Scientist: The site on this target poses a mixed problem. Small and branched greasy side chains lie open on a helix and the loop before it, while a strand edge and nearby loops bring an acid, lysines and exposed backbone. A binder has to cover the grease without stranding the charges. What are we working with?

The target, the response regulator domain of RegA from Rhodobacter capsulatus: SLLLVDDDNAFLTRLARAMEKRGFQTEIAETVSAGKAIVQNRAPAYAVIDLRLEDGNGLEVVEALRERRPEARIVVLTGYGAIATAVAAVKMGATDYLSKPADANDITNALLAKG
The starting binder, a 76-residue minibinder and our first reference: HPSLKEFIKMIVNFYKSMQTPKAKKILDENEEKLLSYALEFEKLKEAGAKASEEEIQKAYDRTVDFMNKLRNLAAQ

The predicted pose of the binder on its target:
Amino acid sequence: SLLLVDDDNAFLTRLARAMEKRGFQTEIAETVSAGKAIVQNRAPAYAVIDLRLEDGNGLEVVEALRERRPEARIVVLTGYGAIATAVAAVKMGATDYLSKPADANDITNALLAKG
Amino acid sequence: HPSLKEFIKMIVNFYKSMQTPKAKKILDENEEKLLSYALEFEKLKEAGAKASEEEIQKAYDRTVDFMNKLRNLAAQ
């Protein structure tokens, strides 16, 4: 299963469709609160999480998922990247950090890459 | 020297490579210095034409040299 967290519904819809074509079973959340609720209920094996959300910082979802499922593959995807933000994401447990725009192939490769 | 986006990815990949308990300890002990070097590169790249290519290259090289030092310590 793959959790997608982003407050841009149009982007979420397009990405979910593209990832489903690649064999993922997707769930979507548009807020930190919704993402954390999904993680607490059933922690996904994969996640793509935007850091800037209307109700807070997506790093909260990253932290919650890593705690609940230590082996989860977590990609942070955002249009607002700086060194401090990227380091914080990796230290919280993100598997990789990608700047927008990133296509579904880039995201799939990041989710499935070993390391 | 790389673009800022490429540099950020390099730093992220470095953190990902330092995942053993020994490597994490070394990284934690040296993170403030590493980030100070990396943020200097970021500042110079954001300054655009105000920063010379030589200054930018030196800031990049210093960061890379320090990361290599930390990799070597982790491997001992």
């Amino acid at each position: 299963s793959l959790l997608l967290v982003d407050d841009d519904n149009a982007f979420l819809t397009r990405l979910a469709r593209a990832m489903e074509k690649r064999g993922f079973q997707t769930e979507i959340a548009e807020t930190v609160s919704a993402g954390k609720a999904i993680v607490q209920n059933r922690a996904p094996a994969y996640a793509v999480i935007d850091l800037r959300l209307e109700d807070g910082n997506g790093l909260e979802v990253v932290e919650a998922l890593r705690e609940r499922r230590p082996e989860a593959r977590i990609v942070v995807l955002t249009g607002y990247g700086a060194i401090a933000t990227a380091v914080a994401a990796v230290k919280m447990g993100a598997t990789d950090y990608l700047s927008k725009p990133a296509d579904a192939n880039d995201i799939t490769n990041a989710l499935l890459a070993k390391g | 020297h790389p673009s800022l986006k490429e540099f950020i990815k390099m730093i992220v990949n470095f953190y990902k490579s330092m995942q053993t308990p020994k490597a994490k300890k070394i990284l934690d002990e040296n993170e403030e210095k590493l980030l100070s070097y990396a943020l200097e590169f970021e500042k110079l790249k954001e300054a655009g034409a105000k920063a010379s290519e030589e200054e930018i290259q030196k800031a990049y090289d210093r960061t890379v040299d320090f990361m290599n030092k930390l990799r070597n310590l982790a491997a001992q």

Colleague: The structures and binding effects we discuss are all computed, and none has been tested by experiment. In the starting model, helix 1 of the binder lies across the site and helix 2 covers one edge, near the target's I83.

Scientist: The first trial is A to M at position 38, on helix 2, where A38 packs against the target's I83. Does it cost us anything in predicted binding?

Colleague: No cost; predicted binding holds at about the same level. M38 still rests on I83 and reaches no new residue, which probably explains the small effect. The reference stays.

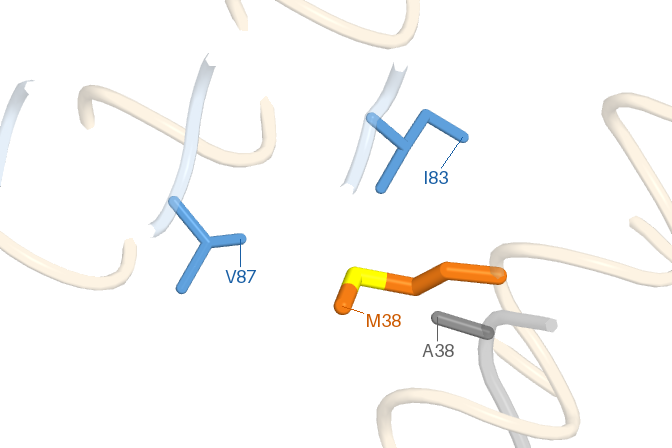
A to M at position 38, with the old side chain gray, the new one orange and the target's I83 and V87 blue. Dashes in these pictures mark polar contacts in a single prediction; only those that persist from model to model count as bonds in the text.

Scientist: Next, K to H at position 16 and E to M at position 31. K16, on helix 1, hydrogen-bonds to the backbone of the target's T95, packs on T95 and forms a salt bridge with D96. E31, on helix 2, pairs with the target's K91. True or false: together they strengthen predicted binding.

Colleague: False; it gets weaker. H16 keeps only the hydrogen bond, and M31 shifts to the target's V87. My inference is that neutral M31 gives up the attraction to K91, but H16 loses contacts too, and the trial can't separate them. The reference stays.

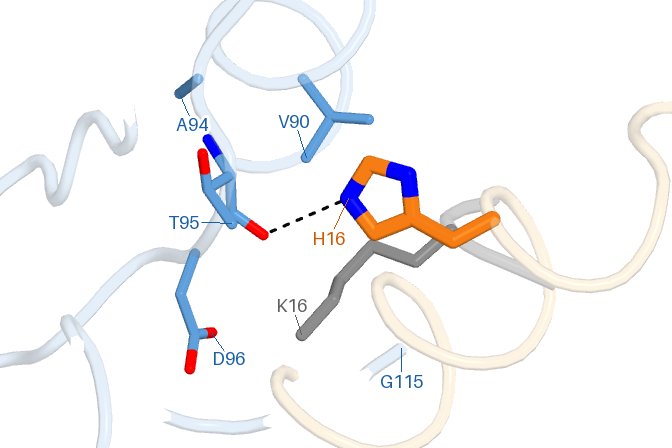
K to H at position 16, near the target's V90, T95 and D96.

Scientist: Now three substitutions on the same reference: K to Q at position 5, F to R at position 7 and E to V at position 42. K5 lightly brushes the target's S99 and K100, while F7 and E42 both pack on I83. How does predicted affinity change?

Colleague: It probably drops, by a lot. The model settles on no reliable pose, so there are no new contacts to read. A likely contributor is R7, which puts a charge where an aromatic ring met greasy I83. The reference is unchanged.

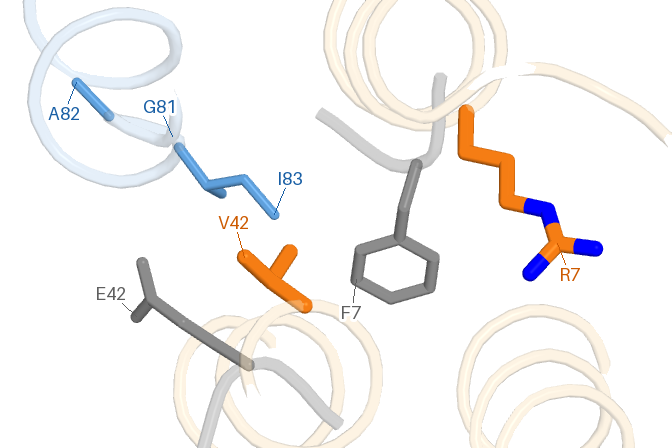
F to R at position 7 and E to V at position 42, near the target's G81, A82 and I83.

Scientist: Then I to R at position 8, K to Q at position 9 and E to N at position 42. I8 sits on helix 1 against the target's G81, A82 and I83; K9 lightly touches L98; E42 packs on I83. Any cost in predicted binding?

Colleague: Yes, a large loss, again without a dependable pose. R8 would bring charge to a mostly nonpolar patch, which may be the main trouble, though three changes came together. We keep the reference.

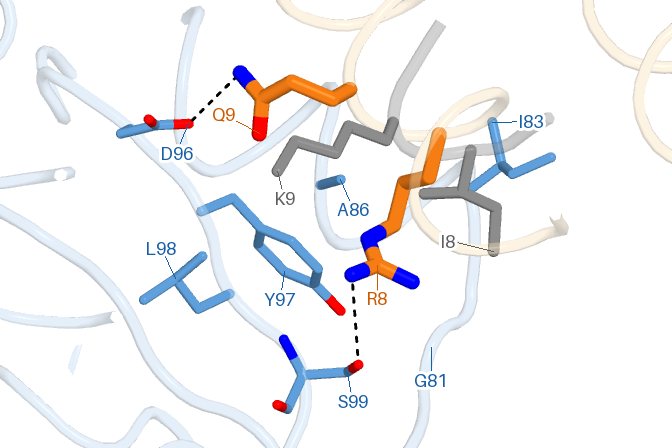
I to R at position 8 and K to Q at position 9, near the target's I83, D96, Y97 and L98.

Scientist: Position 8 alone, then: I to E, replacing the same contacts with G81, A82 and I83. True or false: it strengthens predicted binding.

Colleague: False; it is far weaker, and no trustworthy pose emerges. Since this is a single substitution, the predicted loss belongs to it. The likely reason is an acid placed against a greasy surface. The reference stands.

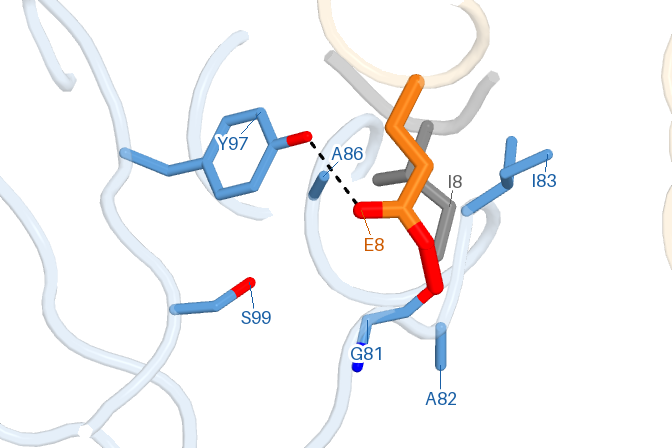
I to E at position 8, near the target's G81, A82, I83 and Y97.

Scientist: Next, K to R at position 5 and I to D at position 11, both on helix 1. K5 grazes the target's S99 and K100, and I11 grazes V87. What happens to predicted affinity?

Colleague: It probably falls sharply, and the pose is lost. R5 keeps the positive charge, so I suspect D11, an acid introduced beside greasy V87, but no trial isolates it. The reference remains.

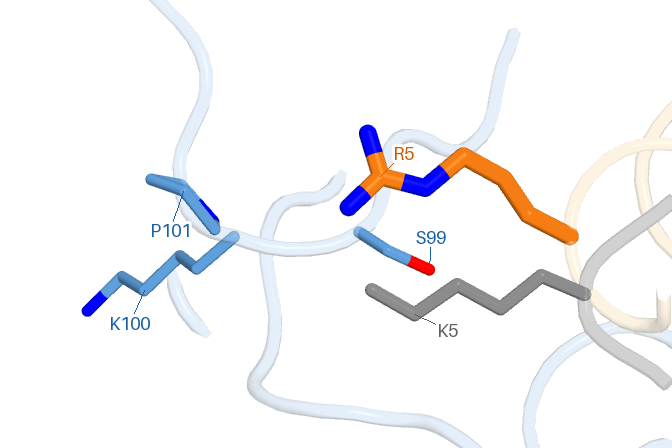
K to R at position 5, near the target's S99, K100 and P101.

Scientist: Now Y to E at position 15 and K to M at position 16. Y15 lays its ring on the target's V87 and K91; K16 has the T95 and D96 contacts we described. Does the pair cost predicted binding?

Colleague: Yes, heavily, with no pose to rely on. E15 could attract K91, but it gives up the ring's nonpolar surface against V87, which may matter more. The share due to M16 is unknown. The reference stays put.

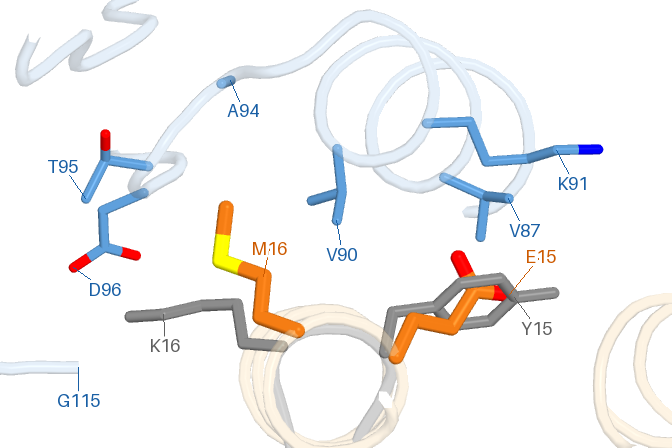
Y to E at position 15 and K to M at position 16, laid onto the earlier design's pose, near the target's V87, K91, T95 and D96.

Scientist: E to K at position 32, on helix 2, reverses a charge at a residue with no steady contact to the target. True or false: it strengthens predicted binding.

Colleague: False; predicted binding is essentially unchanged. K32 makes no steady contact either, so the reversed charge probably has little nearby to act on. We keep the reference.

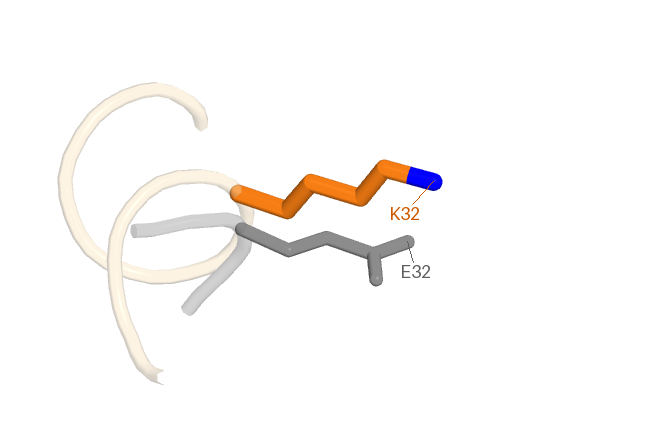
E to K at position 32, with no target residue close enough to be drawn.

Scientist: L to Y at position 39, also on helix 2. L39 only skims the target's I83. How does predicted affinity respond?

Colleague: It probably rises. Y39 now packs on I83, and K5 packs on S99, though E31 loses its packing on K91. A larger aromatic side chain likely covers I83 better. This design becomes the reference.

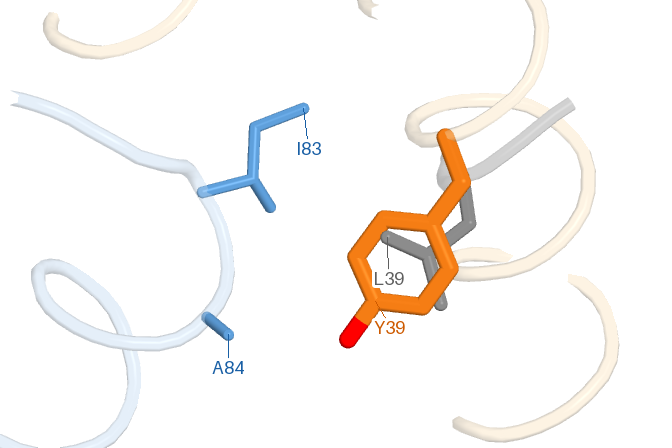
L to Y at position 39, near the target's I83 and A84.

Scientist: On that reference, K to R at position 9, V to A at position 12 and K to A at position 58. K9 has a salt bridge with the target's D96, V12 packs on V90 and Y97, and K58, on helix 3, has no steady contact. Is there a predicted cost?

Colleague: Yes, a large one, and the pose becomes unreliable. R9 keeps the charge and A12 stays nonpolar, so the contacts don't show which change is responsible. The Y39 design remains the reference.

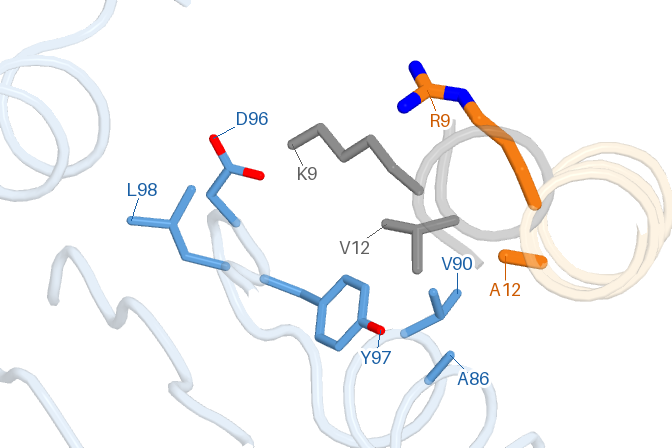
K to R at position 9 and V to A at position 12, near the target's V90, D96, Y97 and L98.

Scientist: Next, K to P at position 5 and K to V at position 16. K5 packs on the target's S99, and K16 hydrogen-bonds to the backbone of T95. True or false: predicted binding improves.

Colleague: False; it stays about the same. P5 only skims S99, and V16 lightly touches V90 and T95. The contacts look thinner, so they don't explain why binding holds. The reference doesn't move.

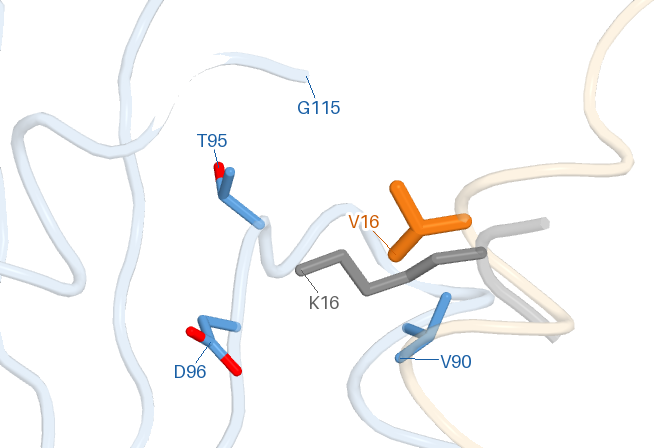
K to V at position 16, near the target's V90, T95 and D96.

Scientist: Then K to R at position 9, Q to R at position 19 and L to F at position 34. K9 pairs with the target's D96; Q19 and L34 have no steady contact. Where does predicted affinity go?

Colleague: Probably up. R9 keeps the D96 salt bridge and adds a hydrogen bond to the backbone of Y97. R19 just reaches A94, F34 touches nothing steadily, and I11 now packs on I83. R9's extra bond is a plausible reason, though the three changes aren't separated. This is the new reference.

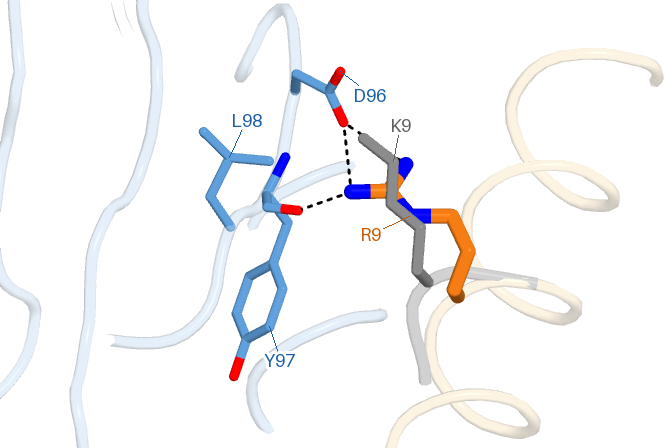
K to R at position 9, near the target's D96, Y97 and L98.

Scientist: On it, V to A at position 12 and K to V at position 16. V12 packs on the target's V90 and Y97; K16 has its hydrogen bond to T95's backbone and a salt bridge with D96. Does giving those up cost predicted binding?

Colleague: No, binding is predicted to gain. A12 keeps Y97, while V16 packs on V90 and T95. K5 gains a hydrogen bond to K100's backbone, R9 packs on L98 and Y15 on V90; I11 loses I83. Nonpolar V16 probably suits V90, but the pair shares the credit. It becomes the reference.

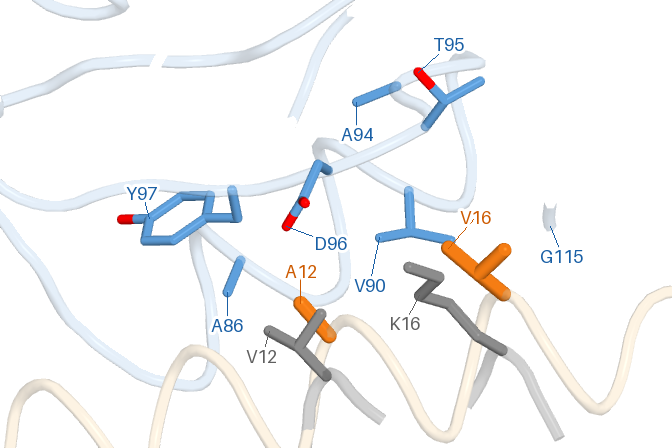
V to A at position 12 and K to V at position 16, near the target's V90, T95, D96 and Y97.

Scientist: Now I to W at position 8 and N to R at position 13. I8 packs on the target's G81, A82, I83 and Y97, and N13 lightly touches D96. True or false: the pair strengthens predicted binding.

Colleague: True, it improves. W8 covers the same four residues, and R13 forms a salt bridge with D96. Opposite charges meeting there is a likely reason, though W8's larger ring may contribute. We carry both forward as the reference.

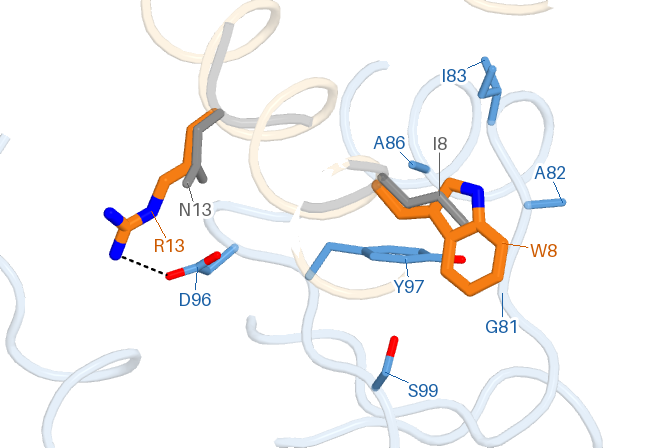
I to W at position 8 and N to R at position 13, near the target's G81, I83, D96 and Y97.

Scientist: Next, F to K at position 7, A to L at position 38 and E to Q at position 42. F7 packs on the target's I83, A38 grazes it, and E42 packs there and hydrogen-bonds to its backbone. What does this do to predicted affinity?

Colleague: It probably lowers it greatly, and no stable pose comes out. K7, a charge in place of a ring against I83, is a reasonable suspect, but not an isolated one. The reference holds.

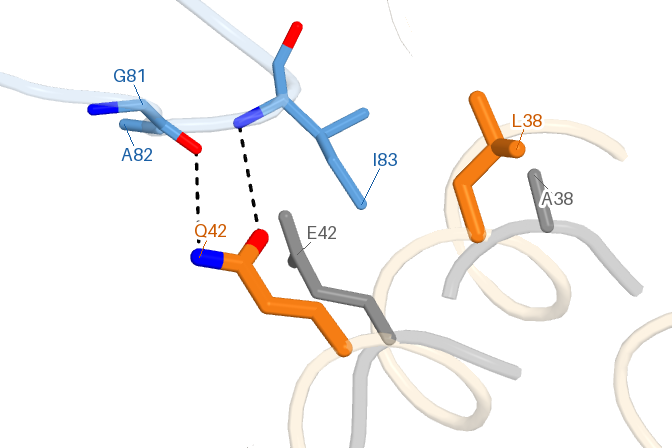
A to L at position 38 and E to Q at position 42, near the target's G81, A82 and I83.

Scientist: W to M at position 8, A to S at position 12 and R to K at position 13. W8 covers the target's G81, A82, I83 and Y97, A12 packs on Y97, and R13 pairs with D96. Is there a predicted cost?

Colleague: Yes, a large loss. M8 no longer packs on Y97, S12 makes only light contacts, and K13 merely brushes D96. Weaker packing and a lost salt bridge together probably explain it, in unknown shares. The reference is kept.

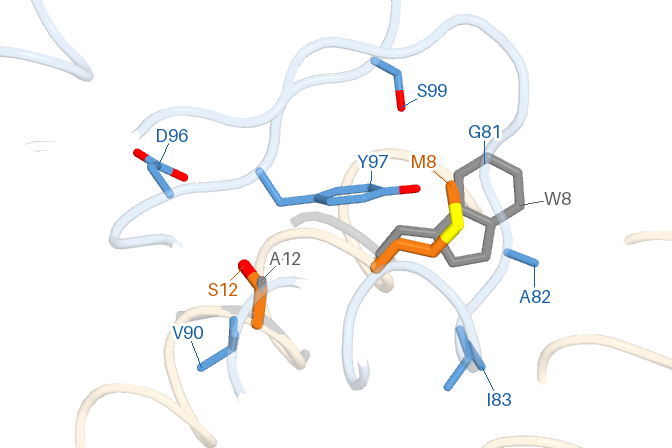
W to M at position 8 and A to S at position 12, near the target's G81, I83, V90 and Y97.

Scientist: L to W at position 35, on helix 2, where L35 lightly touches the target's I83 and V87. True or false: predicted binding gets stronger.

Colleague: False; it weakens, even though W35 packs on A84 and V87 and I11 packs on I83. E42 loses its hydrogen bond to I83's backbone, which may be part of the price, but the contacts don't fully explain the result. The reference stays.

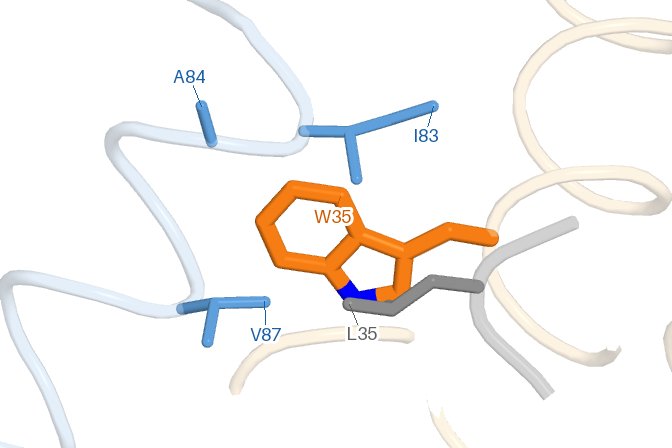
L to W at position 35, near the target's I83, A84 and V87.

Scientist: And R to Y at position 19 with E to A at position 31? R19 has no steady contact, while E31 holds a salt bridge with the target's K91. How does predicted affinity change?

Colleague: It probably falls a long way, with no reliable pose. A31 can't pair with K91's charge, a likely factor, though Y19 may share the blame. The reference is unchanged.

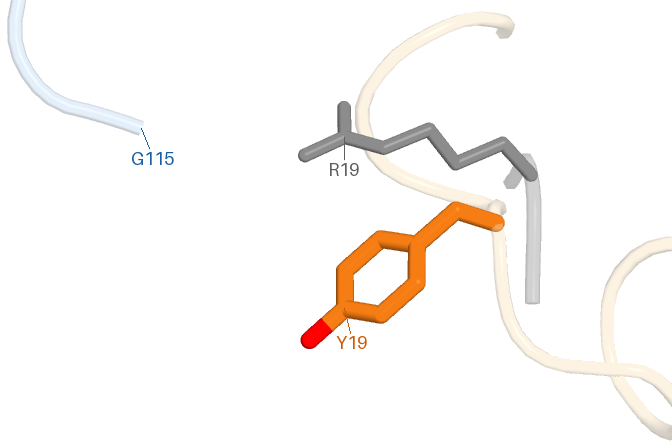
R to Y at position 19, laid onto the earlier design's pose, near the target's G115.

Scientist: So which design is the overall best?

Colleague: The one with W8 and R13, on top of Y39, R9, R19, F34, A12 and V16. It is predicted to bind far better than the start.

The final binder: HPSLKEFWRMIARFYVSMRTPKAKKILDENEEKFLSYAYEFEKLKEAGAKASEEEIQKAYDRTVDFMNKLRNLAAQ

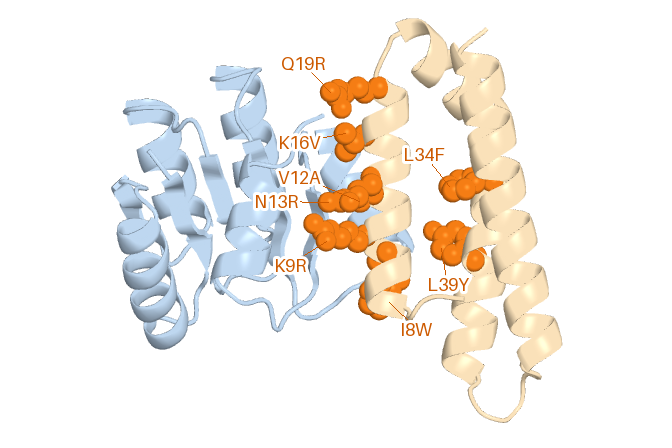
The whole final complex, target pale blue and binder pale orange, with side chains that differ from the start as orange spheres.

Scientist: What does this target want from a binder, then?

Colleague: The predictions favor a nonpolar face on helix 1. Position 8 wants a large greasy side chain: W sits in the best design, and E alone is very costly. F7 and Y15 are best kept aromatic, since every trial replacing them with a charged residue fails, though always alongside other changes. At position 12, A works together with V16, but its separate effect is unknown.

Scientist: And the charges?

Colleague: Put R at positions 9 and 13 to meet the target's D96, and keep E31 for K91. Position 16 needn't be charged: V is tolerated in one pair and part of a gain in another. On helix 2, Y39 is the clearest gain, covering I83 by itself, and E42 is best left alone, as every trial changing it fails in company. Avoid acids against the greasy patch, and don't assume bigger is better: W35 adds contacts and still loses predicted binding.